# Reading a minibinder's interface with ribosomal protein L14E/L6E/L27E

Let's begin with a histidine. It sits on a loop of our target, ribosomal protein L14E/L6E/L27E, in a site rich in lysines, and facing it is a helical minibinder of 90 residues. Every structure and outcome here is a computed prediction, untested in the laboratory.

The target: MEITTGTIVKSLAGHDKEEVFFILREEGEYVYLVDGKYRTLDKPKKKNRKHVETVSCEAGSPGEKIREGQRVTDEEIARFIKCFKKQKK

The starting binder: GLRRALRRIARLSGEMARLMRELERLVERYRPELAEEVLRIAAEPAEGIFRILRIARENIGINNPILRRIYWEADDIDQELVDIVYEIEQ

At each step we make one or more replacements in the binder and compare the result with the incumbent, our best design so far.

## Helix 4 around the target's His15 and Arg39

We start with tryptophan 72 to glutamine. The binder's Trp72 lies against the target's Arg39 and Lys43 and hydrogen-bonds to the backbone of Tyr38. This replacement is expected to lower affinity, so we decline it. Glutamine keeps the same partners, so the contacts don't explain the loss; perhaps it simply buries less surface.

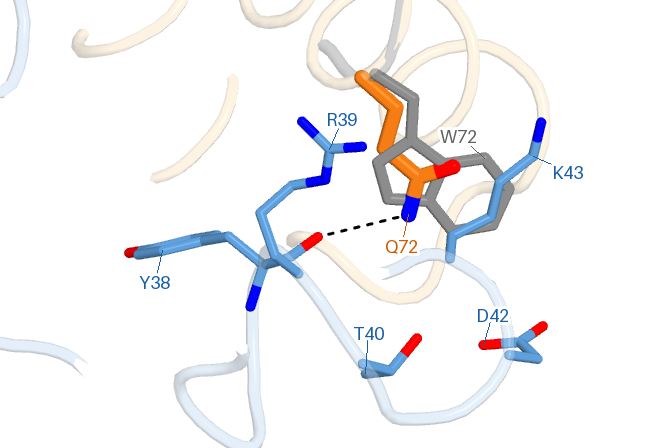
Tryptophan 72 to glutamine, with the old side chain gray, the new one orange, and target residues including Tyr38, Arg39 and Lys43 blue. Only one of the repeated predictions is pictured each time, with dashes for its possible hydrogen bonds; the text counts only contacts that most of the models share.

Next door we try tyrosine 71 to glutamate. The ring rests on the target's His15, Tyr38 and Arg39. Following this replacement, the binder is predicted to bind less tightly, and the tyrosine stays. The variant cannot be placed reliably, but a flexible acid is probably a poor substitute for a ring among aromatic neighbours.

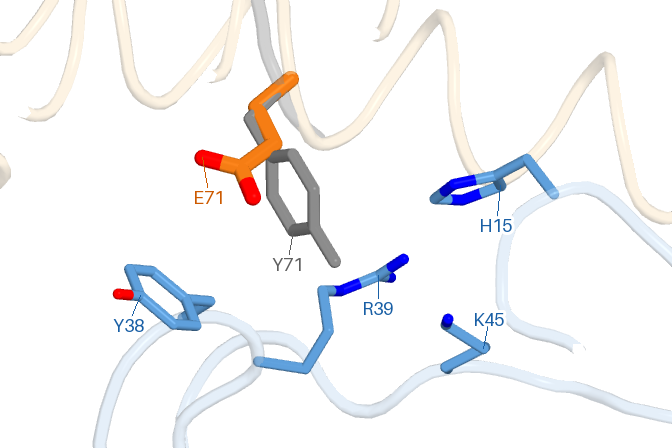
Tyrosine 71 to glutamate, beside the target's His15, Tyr38 and Arg39.

Now take aspartate 75 to serine. Asp75 hydrogen-bonds to the target's His15 and forms salt bridges with Arg39 and Lys45, close to the like-charged Asp16. The binder bearing serine is modelled to engage the target far less tightly than the incumbent, and we set it aside. We have no trustworthy structure, but neutral serine cannot form salt bridges, which likely accounts for the cost.

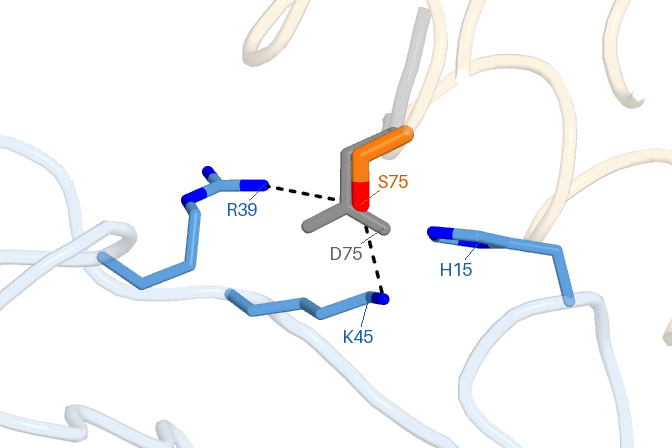
Aspartate 75 to serine, with the target's His15, Arg39 and Lys45.

A turn along the helix comes aspartate 78 to arginine. Asp78 touches the target's His15 and hydrogen-bonds to its backbone, again near Asp16. The arginine variant is one to drop, with far worse predicted binding. Its position on the target is uncertain. A positive charge near Asp16 sounds attractive, but a short hydrogen-bond acceptor seems to matter more.

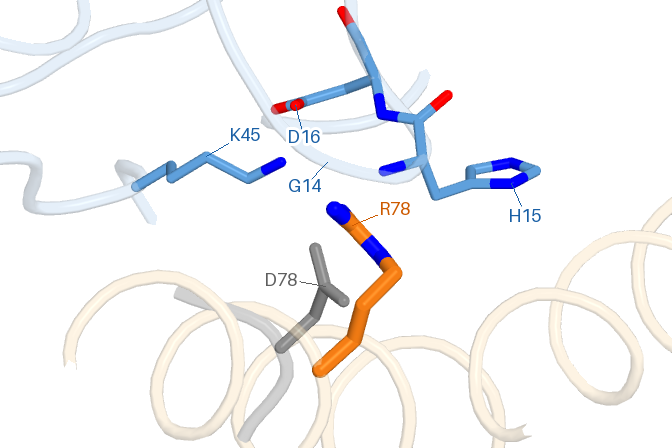
Aspartate 78 to arginine, near the target's Gly14, His15 and Asp16.

## The flanks, by the target's Tyr38 and His51

Our next step is arginine 68 to glutamate, early in helix 4, where the arginine hydrogen-bonds to the target's Thr40. Variant against incumbent, the predicted advantage goes to the incumbent by a wide margin. No dependable arrangement emerges for the variant. My reading is that this spot suits a long hydrogen-bond donor, whereas glutamate is shorter and only accepts.

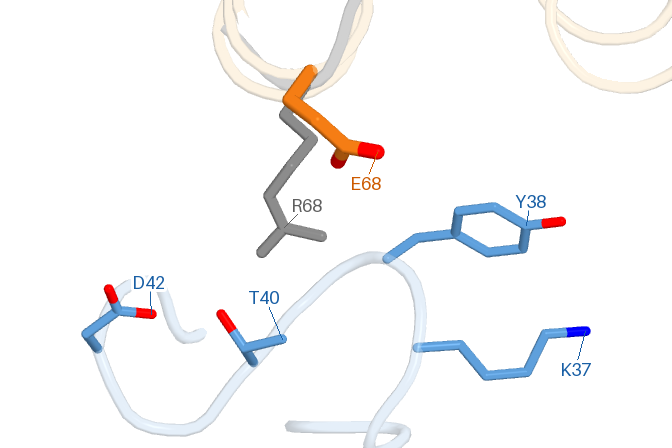
Arginine 68 to glutamate, with the target's Lys37, Tyr38, Thr40 and Asp42.

On helix 3 we change arginine 57 to leucine, at a position that leans on the target's Tyr38. Computed binding with leucine roughly holds, and without a gain we keep arginine. Leucine leans on the same ring, suggesting that this contact needs hydrocarbon surface more than charge.

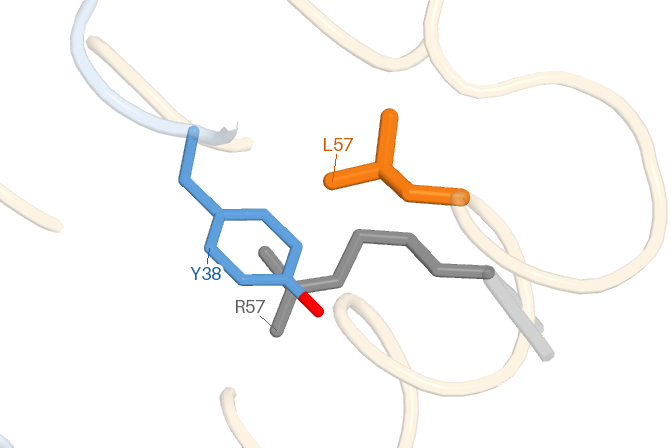
Arginine 57 to leucine, beside the target's Tyr38.

At the far end of helix 4, consider tyrosine 86 to arginine. Tyr86 lies against the target's Lys50 and His51. The replacement is expected to lower affinity, so the incumbent stands. The new contacts are unresolved, but losing a ring and bringing positive charge toward Lys50 could both hurt.

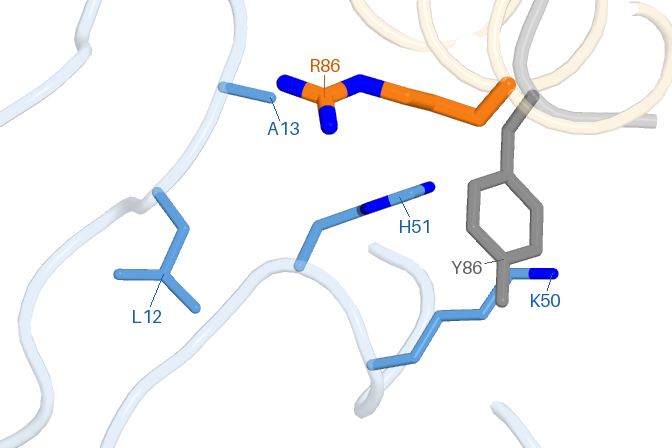
Tyrosine 86 to arginine, near the target's Lys50 and His51.

## Helix 4 along the target's lysines

This step combines methionine 20 to glutamine with tryptophan 72 to glutamate. Met20, in helix 1, has no lasting contact with the target; Trp72, you recall, meets its Tyr38, Arg39 and Lys43. Following both replacements, the binder is predicted to bind more tightly, and it becomes the incumbent.

Gln20 also stays off the target, while Glu72 gives up the backbone hydrogen bond but still touches Arg39 and Lys43. Since glutamine fared worse at 72, negative charge beside these basic residues is a tempting explanation. Still, we cannot divide the credit between the replacements.

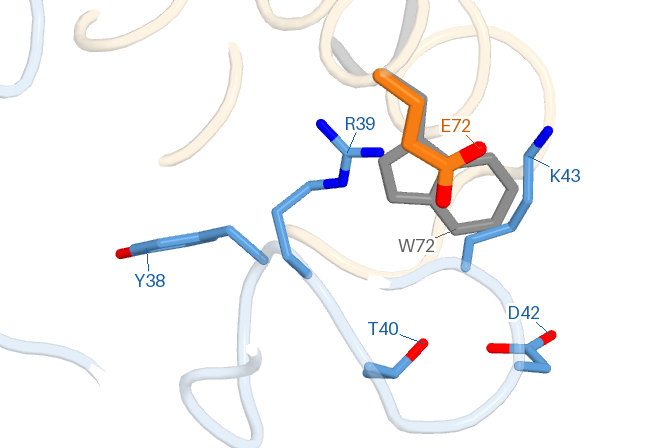
Tryptophan 72 to glutamate, with the target's Tyr38, Arg39 and Lys43.

What about glutamine 79 to aspartate? Gln79 hydrogen-bonds to the target's Asp16 and Lys47 and rests along Lys45 and Lys47. The binder bearing aspartate is predicted to engage the target about as tightly as the incumbent, which we retain. Asp79 forms salt bridges with both lysines, but repulsion from Asp16 may cancel the benefit.

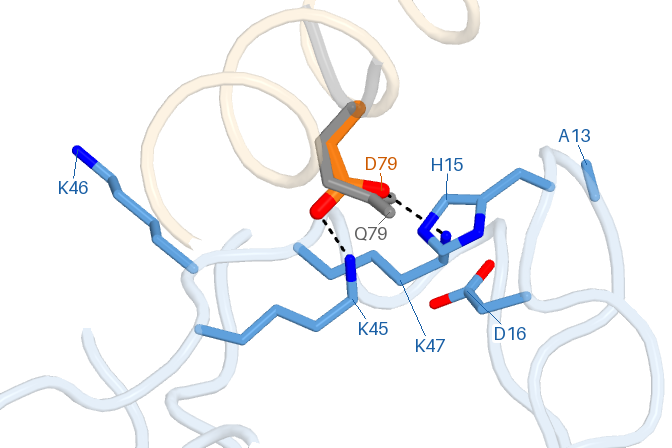
Glutamine 79 to aspartate, among the target's Asp16, Lys45 and Lys47.

Then comes glutamate 87 to glycine. In the incumbent, Glu87 forms a salt bridge with the target's Lys50. The glycine variant is a discard, computed to bind far worse. Gly87 makes no persistent contact, and besides losing the charge pair, it may loosen the end of the helix.

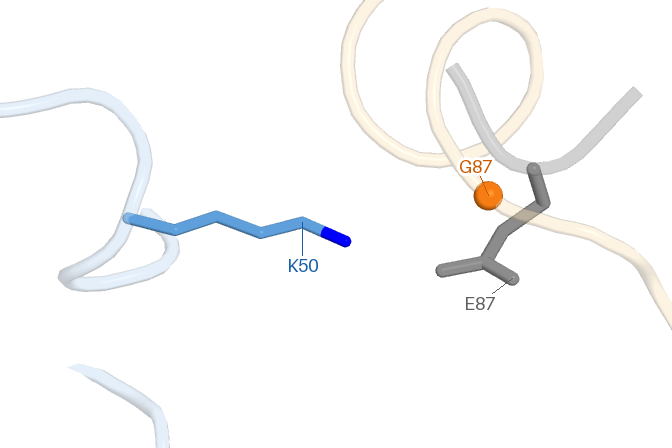
Glutamate 87 to glycine, opposite the target's Lys50.

## The target's loops and the scaffold behind the interface

We return to the binder residue that hydrogen-bonds to the backbone of the target's His15, changing aspartate 78 to glycine. Against the incumbent, glycine is at a large predicted disadvantage, so aspartate stays. This complex cannot be modelled with confidence. With both a long side chain and none faring badly, aspartate's particular fit looks important.

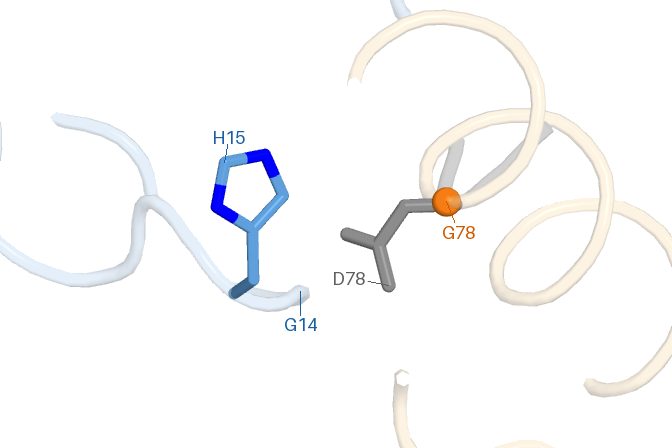
Aspartate 78 to glycine, beside the target's Gly14 and His15.

In a binder loop we try glutamate 47 to glutamine, at a position with no regular partner on the target. Predicted binding with glutamine improves, and we carry it forward. Gln47 has no such partner either, so the contacts leave this gain unexplained.

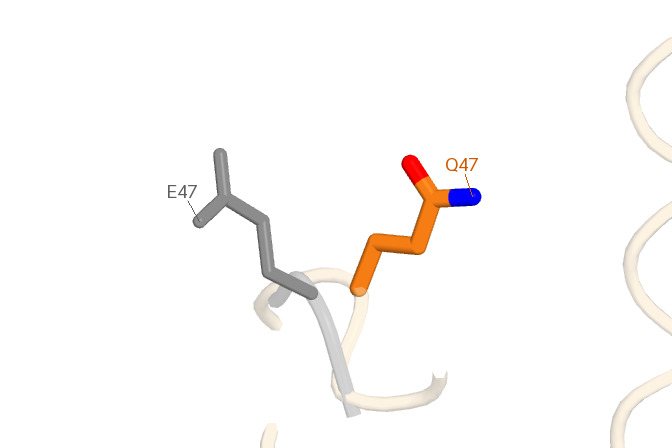
Glutamate 47 to glutamine, with no target residue close enough to draw.

Now we pair phenylalanine 50 to alanine with arginine 68 to lysine. Phe50, on helix 3, touches the target's His15, and Arg68 at this stage hydrogen-bonds to the backbone of the target's Lys37. Together the replacements are expected to lower affinity, and we take neither.

Ala50 still reaches His15, and Lys68 forms a salt bridge with the target's Asp42. Helix 3 also changes its contacts: Arg51 meets the target's His15, Arg54 engages the target's Glu19 and Tyr38, and Arg57 leaves Tyr38. These may not repay the lost ring and backbone bond, though we cannot single out either replacement.

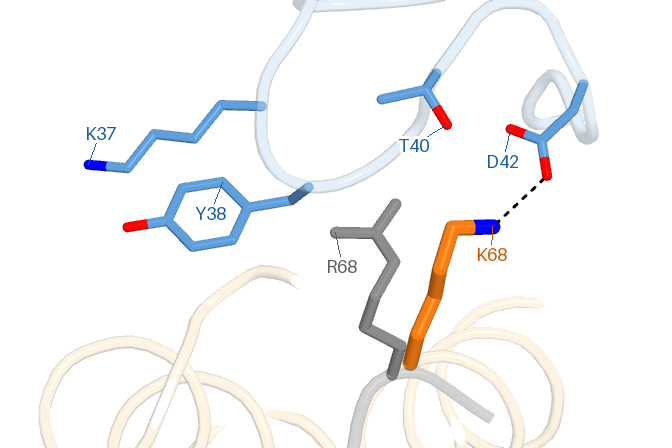
Arginine 68 to lysine, near the target's Lys37 and Asp42.

Over in helix 1 we change alanine 5 to lysine. Ala5 makes no consistent contact with the target. The lysine variant is a keeper, predicted to bind better, and is our new incumbent. Lys5 gains no steady contact, and the binder's Tyr71 stops touching the target's His15. Neither observation explains the improvement.

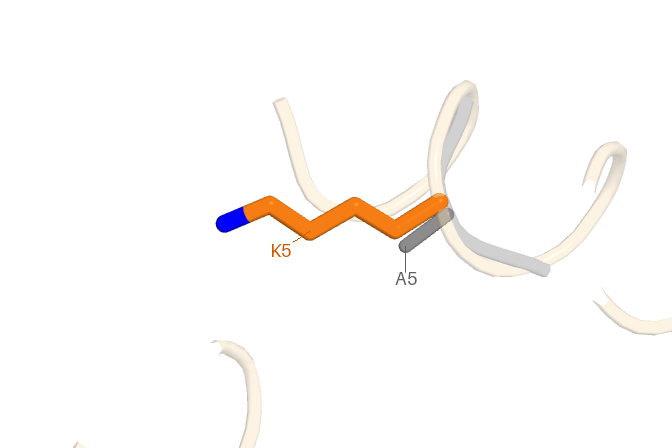
Alanine 5 to lysine, with no target residue near enough to show.

## The target-facing side of helix 4

Here we combine glutamate 72 to aspartate with aspartate 75 to serine. Glu72 now has a salt bridge to the target's Lys43, and Asp75 holds the target's His15, Arg39 and Lys45. Modelled binding with this pair worsens sharply, so the incumbent remains.

The shorter Asp72 only grazes Arg39 and Lys43, while Ser75 hydrogen-bonds to His15 and Lys45. Nearby, the binder's Tyr71 regains His15, its Asp78 meets the target's Gly14 and no longer lies near Asp16, and its Gln79 loses Asp16 and Lys45. Lost salt bridges are the likely cause. Serine alone was already very costly, so we learn little about Asp72.

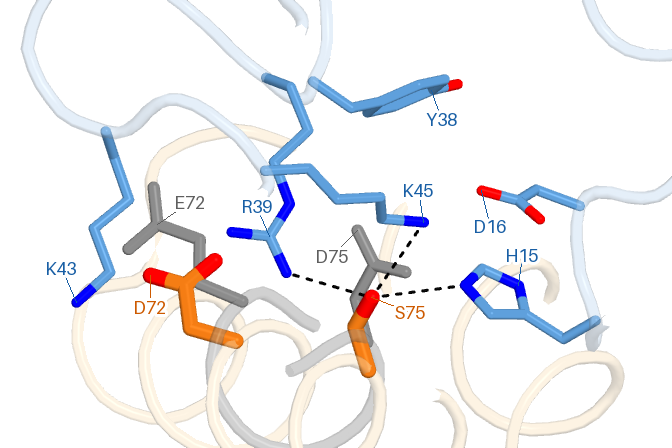
Glutamate 72 to aspartate and aspartate 75 to serine, with the target's His15, Arg39, Lys43 and Lys45.

Another step joins arginine 68 to glutamate with valine 82 to tyrosine. Arg68 bonds to the backbone of the target's Lys37, and Val82 nestles against the target's Ala13 and His51. The binder bearing both is predicted to engage the target far less tightly than the incumbent, and we leave it behind. Its geometry is uncertain. Glutamate at 68 caused a large loss by itself; tyrosine might add crowding, but this step cannot tell us.

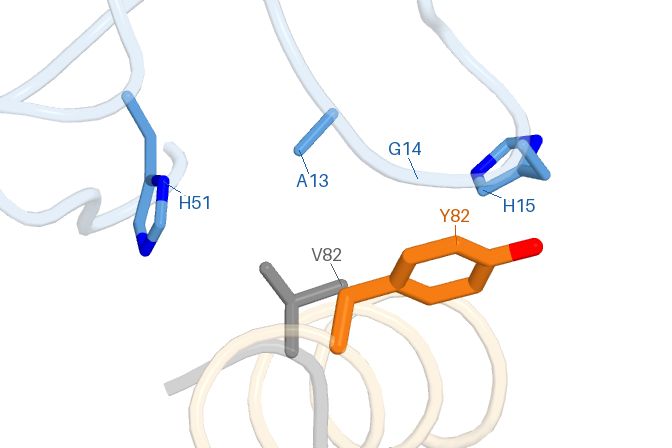
Valine 82 to tyrosine, near the target's Ala13 and His51.

## The whole interface

Our best design carries alanine 5 to lysine, methionine 20 to glutamine, glutamate 47 to glutamine and tryptophan 72 to glutamate. It is predicted to bind far better than the start, through a confidently modelled interface.

Its sequence: GLRRKLRRIARLSGEMARLQRELERLVERYRPELAEEVLRIAAEPAQGIFRILRIARENIGINNPILRRIYEEADDIDQELVDIVYEIEQ

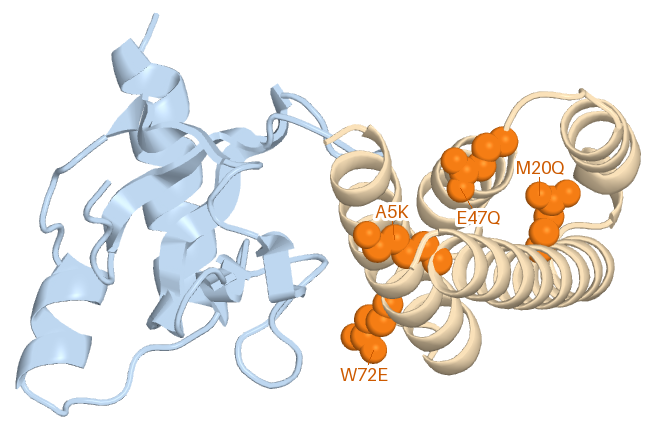
The final complex, with the target pale blue, the binder pale orange, and side chains that differ from the start as orange spheres.

So what does this target want? The predictions favor a helix with well-placed acids: Asp75 between the target's Arg39 and Lys45, Asp78 at the backbone of His15, Glu87 toward Lys50, and probably Glu72 toward Lys43. Acid does not help everywhere, bringing no gain at 79 and a large loss at 68, where arginine is preferred.

They also favor rings at binder positions 71 and 86, against the target's Tyr38 and His51. Position 57 accepts arginine or leucine, while the case for Phe50 and Val82 rests only on paired replacements. Avoid removing the acids at 75, 78 and 87 or trading those tyrosines for charged side chains. And look beyond the contact surface, where the predictions favor Lys5 and Gln47 for reasons the interface does not reveal.